Biochemist: The target is 7,8-dihydroneopterin aldolase from Actinomycetota.

Target sequence: MTDSITLTGLRVNAHHGVYDFEKENGQDFVIDVTVWLDLLQAAASDDVTQTIHYGTLAEEVAAAAAHNPVDLIETVAERIAKVVLAHPPALRVQVTVHKPQAPISVPFTDVAVQITRSRP

Starting minibinder: DEAESILRLMRGFVREVRRRYDEMGEEERERLLYMVAGYIANQYAQARAKGTPITFEEMEELIRELAGDEEEFERLLRYFREMLEEAEELFR

Predicted starting complex, target first:
């Protein structure tokens, strides 16, 4: 399957992280999502029930990323994947969670975790 | 605003290390002090690349708060300047 919907650059402030200063202050995370689904029927019928409403999807992904602090961005990515795959048309999802303000001592521009999950 | 949020985050890390300082051995203390100085350099470089109004004086104040004495401040500030130069190359 090659058809997909993408959400790129969803910025959320959240309190994920292992350090107390992260939990107390929060920082920005950036979320990218690609969800694979068959778009033929939605396009043929002009029927939103045959696809995923990307406005609703964006709100759900942002909420999943922003709330309920955890230590690892791997956990955040998994949580987002589950939210996306809860949509019946979704077949597969790739989630990238960026943490540009990560407490890293060497020069870097970005760090991210990327996972791919399919419908069971 | 963005500048205040970034400063608060950096200051939070500085204070967390200072708060835990007495629980650590000398080698761990040294490692963490330099880790924080490098982190501050990275965040400052990112902020400058985006045009966020953060000043070098504010970074210097953070390094001073991180340091336990003047000799340590001078070493950490020198390290911060070295890391800042490297980090700024990534955003050119």

All structures and binding outcomes here are computed, not measured.

The first mutant has F13I and E86F. Binder F13, on helix 1, rests against target Y19, F21 and P103, while binder E86, on helix 4, meets target P107. Is predicted binding tighter, looser or the same?

Structural biologist: Much looser, with no reliable bound pose. Isoleucine may fit those target rings less well than a flat aromatic side chain, though either mutation could be responsible.

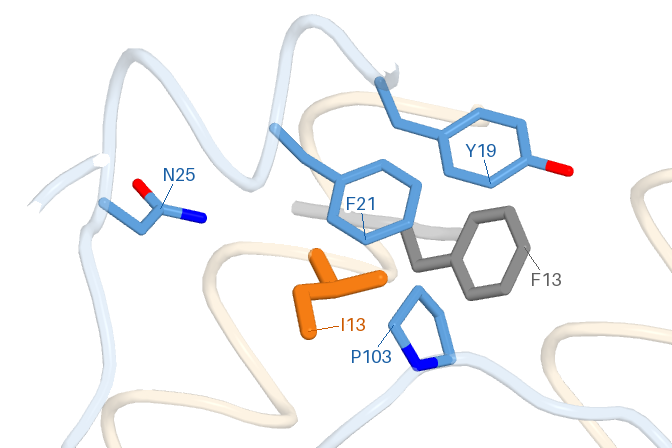
F13I near target Y19, F21 and P103, with the old side chain gray, the new one orange and target residues blue. In every panel, a dashed line is a polar contact in that particular model; a bond that most other predictions lack is treated as absent in the text.

Biochemist: Next are F13Y and Y39F. Binder Y39, on helix 2, touches target A102 and P103 and hydrogen-bonds to the Q101 backbone. Is this a predicted improvement or regression?

Structural biologist: A large regression. Binder Y13 keeps target F21 but trades Y19 and P103 for N25, and binder F39 loses the hydrogen bond. An added hydroxyl may disturb one site, and a missing one the other.

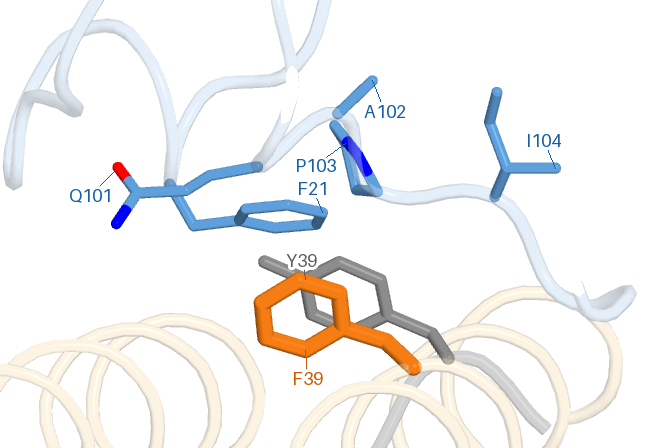
Y39F beside target Q101, A102 and P103.

Biochemist: Now L9F with Y79P. Binder L9, on helix 1, contacts target F21 and Q101; binder Y79, on helix 4, grazes target S105. Does modelled binding go up, down or stay flat?

Structural biologist: Sharply down, with no dependable pose. Phenylalanine could crowd the site, and proline tends to break helices.

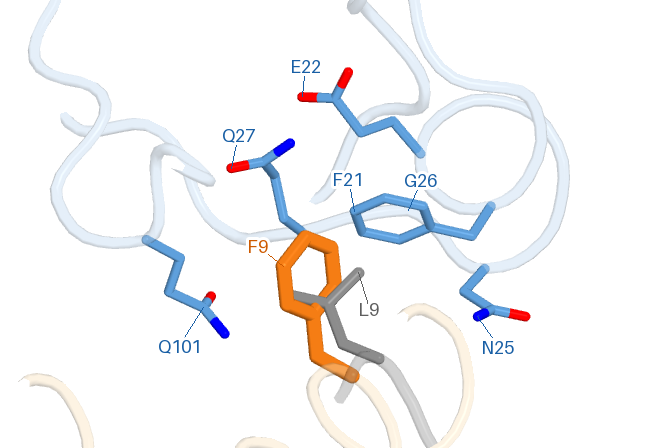
L9F near target F21, N25 and Q101.

Biochemist: Should I prioritize F13T with G38F? They replace the binder's ring beside target F21 and a helix 2 glycine that skims target S105.

Structural biologist: No, predicted binding falls steeply, and the pose is uncertain. Threonine probably covers too little hydrophobic surface, while phenylalanine may not fit where glycine does.

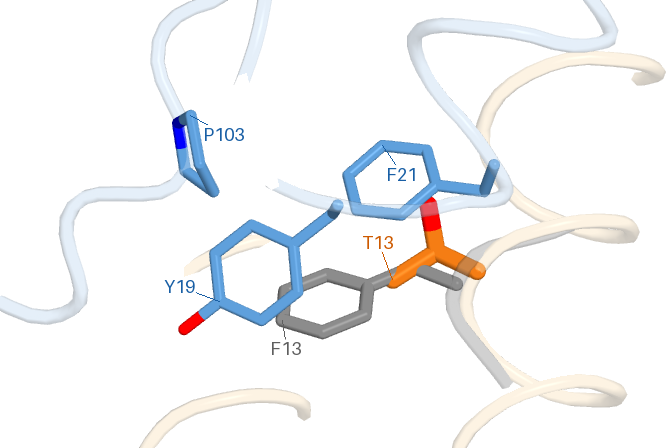
F13T overlaid on the earlier design's pose, with target Y19, F21 and P103.

Biochemist: Binder S5, on helix 1, has no lasting target contact, and binder Q43, on helix 2, leans on target Q101. Do S5R and Q43N compromise predicted binding?

Structural biologist: They strengthen it, and both carry forward into the best design so far. Binder N43 hydrogen-bonds to target Q101, while binder R5 stays unengaged. Binder Y39 and M83 also gain contacts with target F21 and P107, respectively. The shorter amide may be better placed for bonding, but I can't credit either mutation alone.

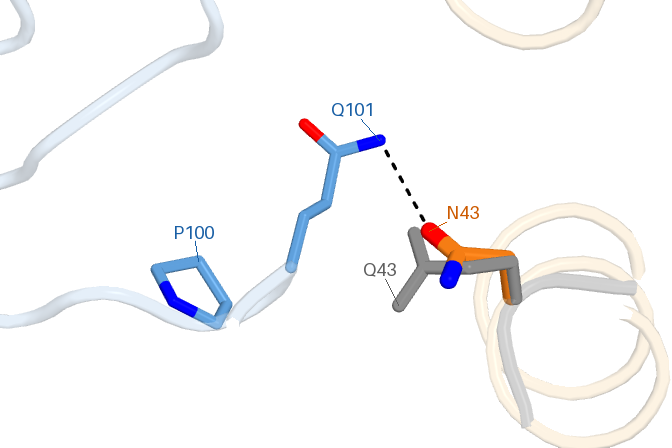
Q43N beside target P100 and Q101.

Biochemist: On that background, F13Q and Y79E replace the rings that touch target F21 and brush target S105. Is binding expected to be stronger or weaker?

Structural biologist: Much weaker, without a trustworthy pose. Polar glutamine is probably a poor partner for the target's hydrophobic rings, although Y79E may contribute.

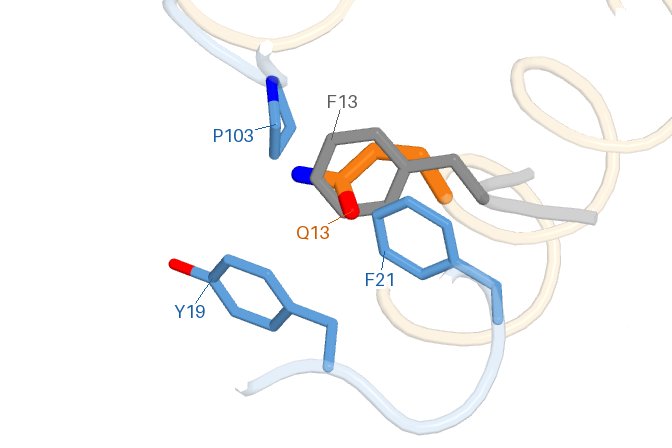
F13Q near target Y19, F21 and P103.

Biochemist: Next are E16D and Q46L. Binder E16, on helix 1, touches target Y19 and D20 and hydrogen-bonds to the backbone of D20 and F21. Binder Q46, on helix 2, bonds to the target's P100 backbone. What is the computed verdict?

Structural biologist: Looser. Binder D16 seems too short for those bonds here, yet remains near negatively charged target D20. Binder L46 touches target P100 without bonding, and binder Y39 and N43 lose their bonds to target Q101.

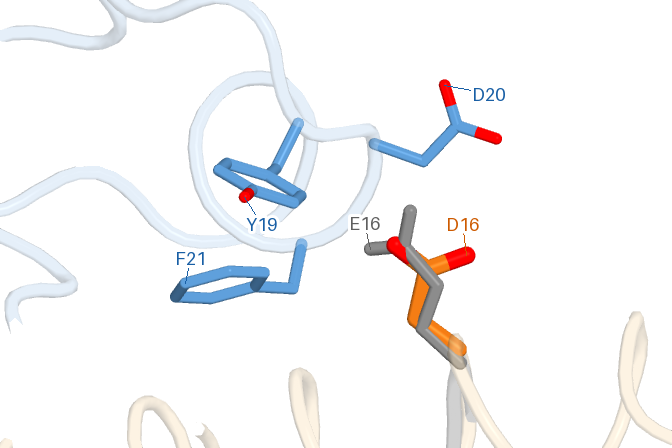
E16D beside target Y19, D20 and F21.

Biochemist: E16M and E86Q replace that backbone-binding glutamate and the one grazing target P107. Improvement or regression over the best design so far?

Structural biologist: A large predicted regression. Binder M16 lies against target Y19 and F21, and binder Q86 against target P107. This packing apparently cannot make up for the lost backbone bonds, including the one from binder Y39 to target Q101.

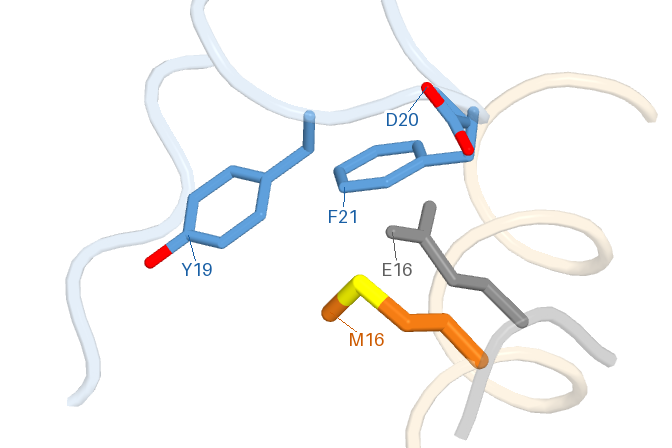
E16M beside target Y19, D20 and F21.

Biochemist: Now E16D comes with N42H. Binder N42, on helix 2, contacts target F108 and bonds to its backbone. Up, down or flat?

Structural biologist: Down, in the prediction. Binder H42 keeps those contacts and adds a bond to the target's P100 backbone, and binder R19 gains a salt bridge to target E24. But binder D16 again misses its backbone bonds, which may outweigh the gains.

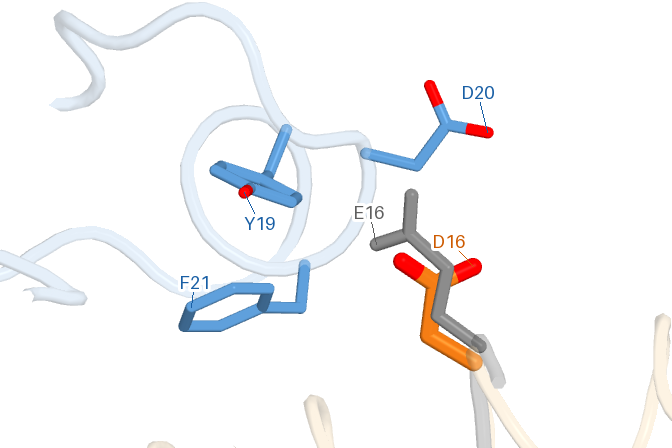
E16D with target Y19, D20 and F21.

Biochemist: Binder L90, on helix 4, sits against target P107 and F108. Should I prioritize L90A together with E16R?

Structural biologist: No, expected binding drops greatly, and no convincing pose emerges. Arginine might seem to complement target D20, but it cannot accept hydrogen bonds as glutamate does. Alanine probably also sacrifices hydrophobic packing.

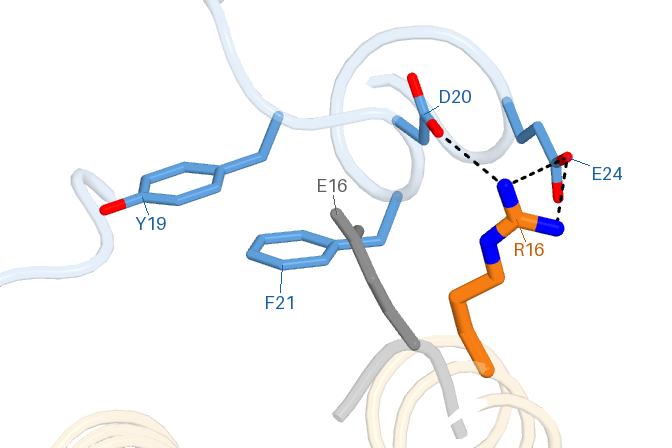
E16R near target Y19, D20, F21 and E24.

Biochemist: F13Y and N42T alter the binder's contacts around target Y19 and F108, respectively. Do they compromise binding?

Structural biologist: Yes, predicted binding suffers. Binder Y13 holds target F21 and P103 but again loses Y19. Binder T42 touches target F108 without the backbone bond, and binder N43 loses its bond to target Q101. Any of these losses could matter.

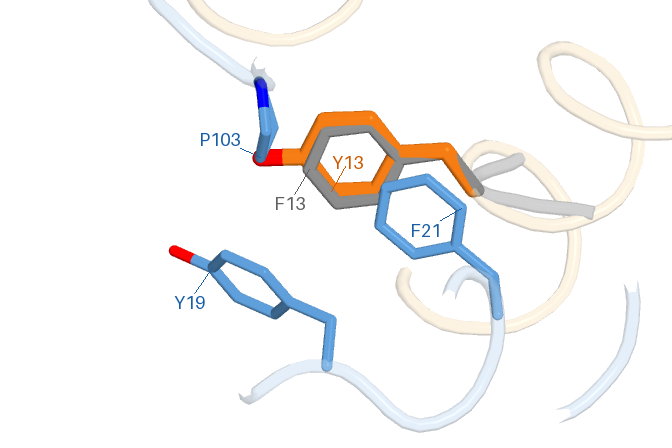
F13Y against target Y19, F21 and P103.

Biochemist: F13T and E16I change both helix 1 residues that face target Y19 and F21. Stronger or weaker?

Structural biologist: Far weaker, as modelled. Binder T13 retains only target F21, while binder I16 meets target F21, E24 and N25. The helix appears to shift, plausibly because both its aromatic anchor and the glutamate's hydrogen bonds are gone.

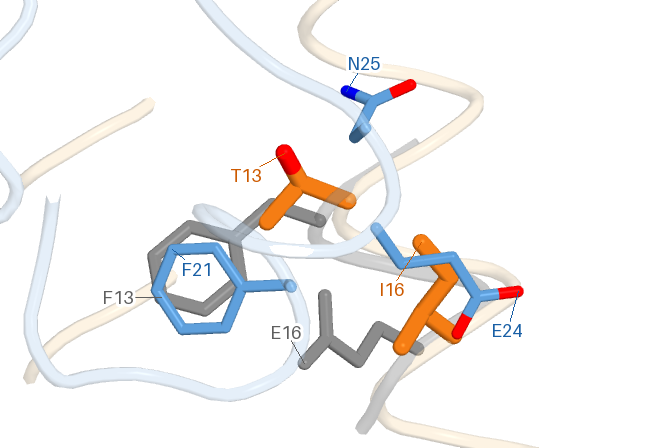
E16I and F13T near target F21, E24 and N25, with the old binder overlaid on the new pose.

Biochemist: What is your verdict on E16D with E86K, which shorten the glutamate beside target D20 and reverse the charge near target P107?

Structural biologist: Predicted binding is much looser. Binder D16 keeps a backbone bond to target F21 but not D20, and binder K86 still only brushes target P107. The drop exceeds those of the other E16D mutants, hinting that lysine is costly, but the contacts don't explain why.

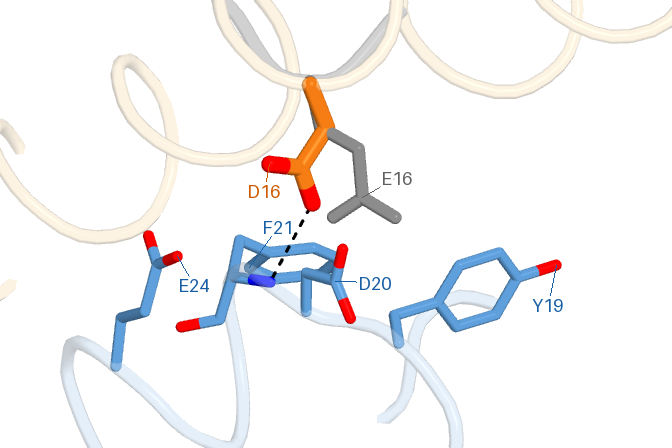
E16D near target Y19, D20, F21 and E24.

Biochemist: E30Q and L32A change helix 2 residues with no persistent target contact. Improvement or regression?

Structural biologist: A predicted improvement, so both join the best design so far. Neither new residue engages the target, and binder Y39 even loses its bond to target Q101. The contacts leave this gain unexplained.

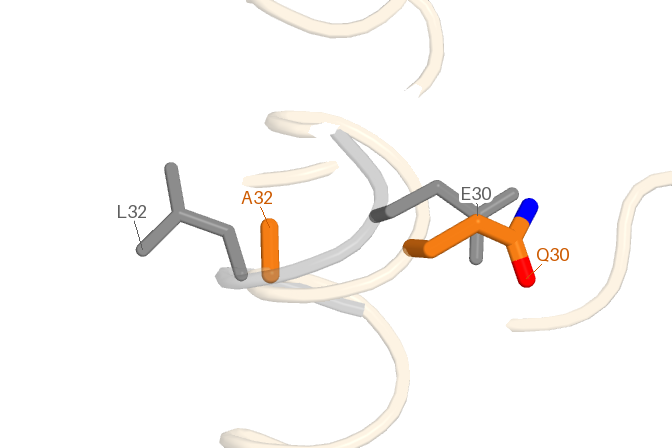
E30Q and L32A, with no target residue close enough to draw.

Biochemist: Then come L9S and F13R. Both original side chains touch target F21, with the leucine also reaching target Q101 and the phenylalanine target Y19 and P103. Up, down or flat?

Structural biologist: Computed binding is far down. Binder S9 loses target Q101, and binder R13 loses target P103. Both still touch target F21, but small polar and charged side chains probably suit this greasy patch poorly.

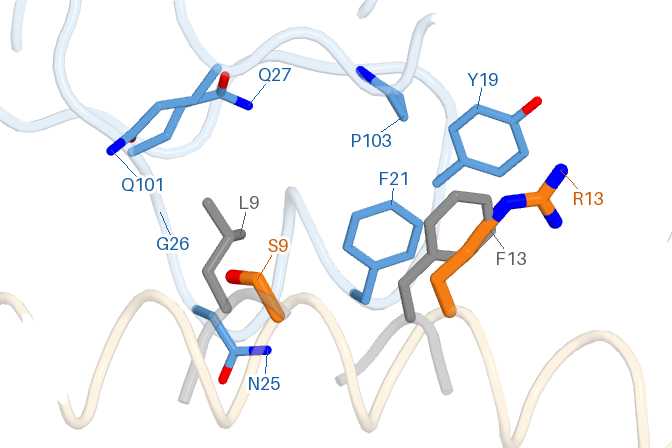
L9S and F13R near target Y19, F21, Q101 and P103.

Biochemist: Should I prioritize R8A with N43T? Binder R8, on helix 1, hardly reaches target N25, while binder N43 bonds to target Q101.

Structural biologist: No, predicted binding falls. Binder A8 still grazes target N25, but binder T43 has no stable contact. Binder N42, which in the best design so far bonds to the target backbone at I104 and V106, switches to F108. These changes may explain the decline, even though binder Y39 regains its bond to target Q101.

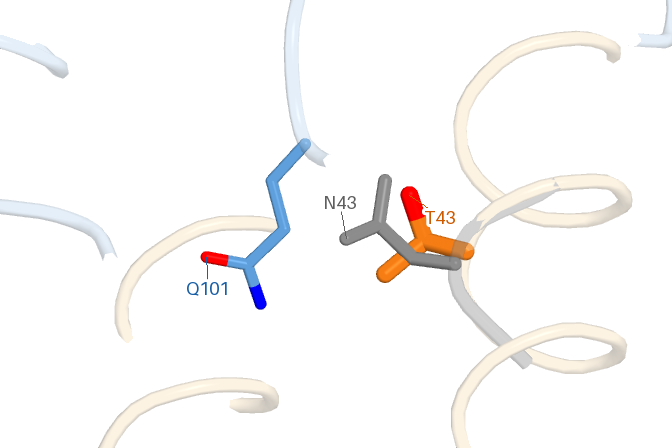
N43T beside target Q101.

Biochemist: Which design comes out best overall?

Structural biologist: The one carrying S5R, E30Q, L32A and Q43N. It has a confidently modelled interface and is predicted to bind far better than the start.

Final sequence: DEAERILRLMRGFVREVRRRYDEMGEEERQRALYMVAGYIANNYAQARAKGTPITFEEMEELIRELAGDEEEFERLLRYFREMLEEAEELFR

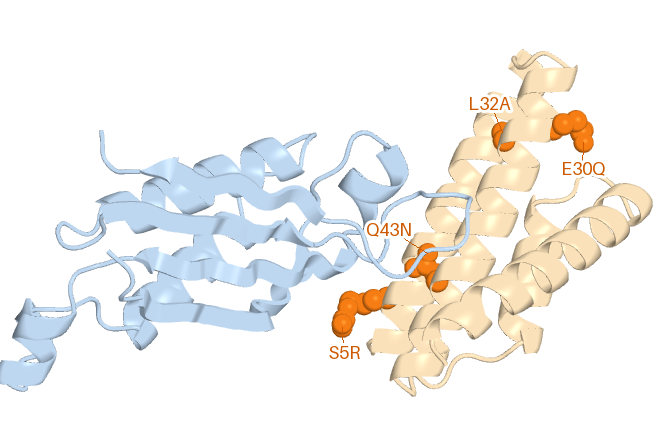
The final complex, with the target pale blue, the binder pale orange and side chains that differ from the start as orange spheres.

Biochemist: What does this target want from a binder?

Structural biologist: Mutations come in pairs here, so single-position preferences are inferences. The predictions favor hydrophobic cover for target Y19, F21 and P103, supplied by binder L9, F13 and Y39. They also favor glutamate at binder position 16, long enough to bond to the target's D20 and F21 backbone despite the nearby like charge.

Along the target loop from P100 to T109, they favor hydrogen-bonding amides, namely binder N42, N43 and Q46, with nonpolar packing from binder M35, M83, L90 and F91. They disfavor replacing binder F13 or E16, even conservatively, and every mutant altering binder E86 fares poorly. Proline within a helix, extra bulk at binder positions 9 and 38, and trading backbone hydrogen bonds for more packing also look best avoided.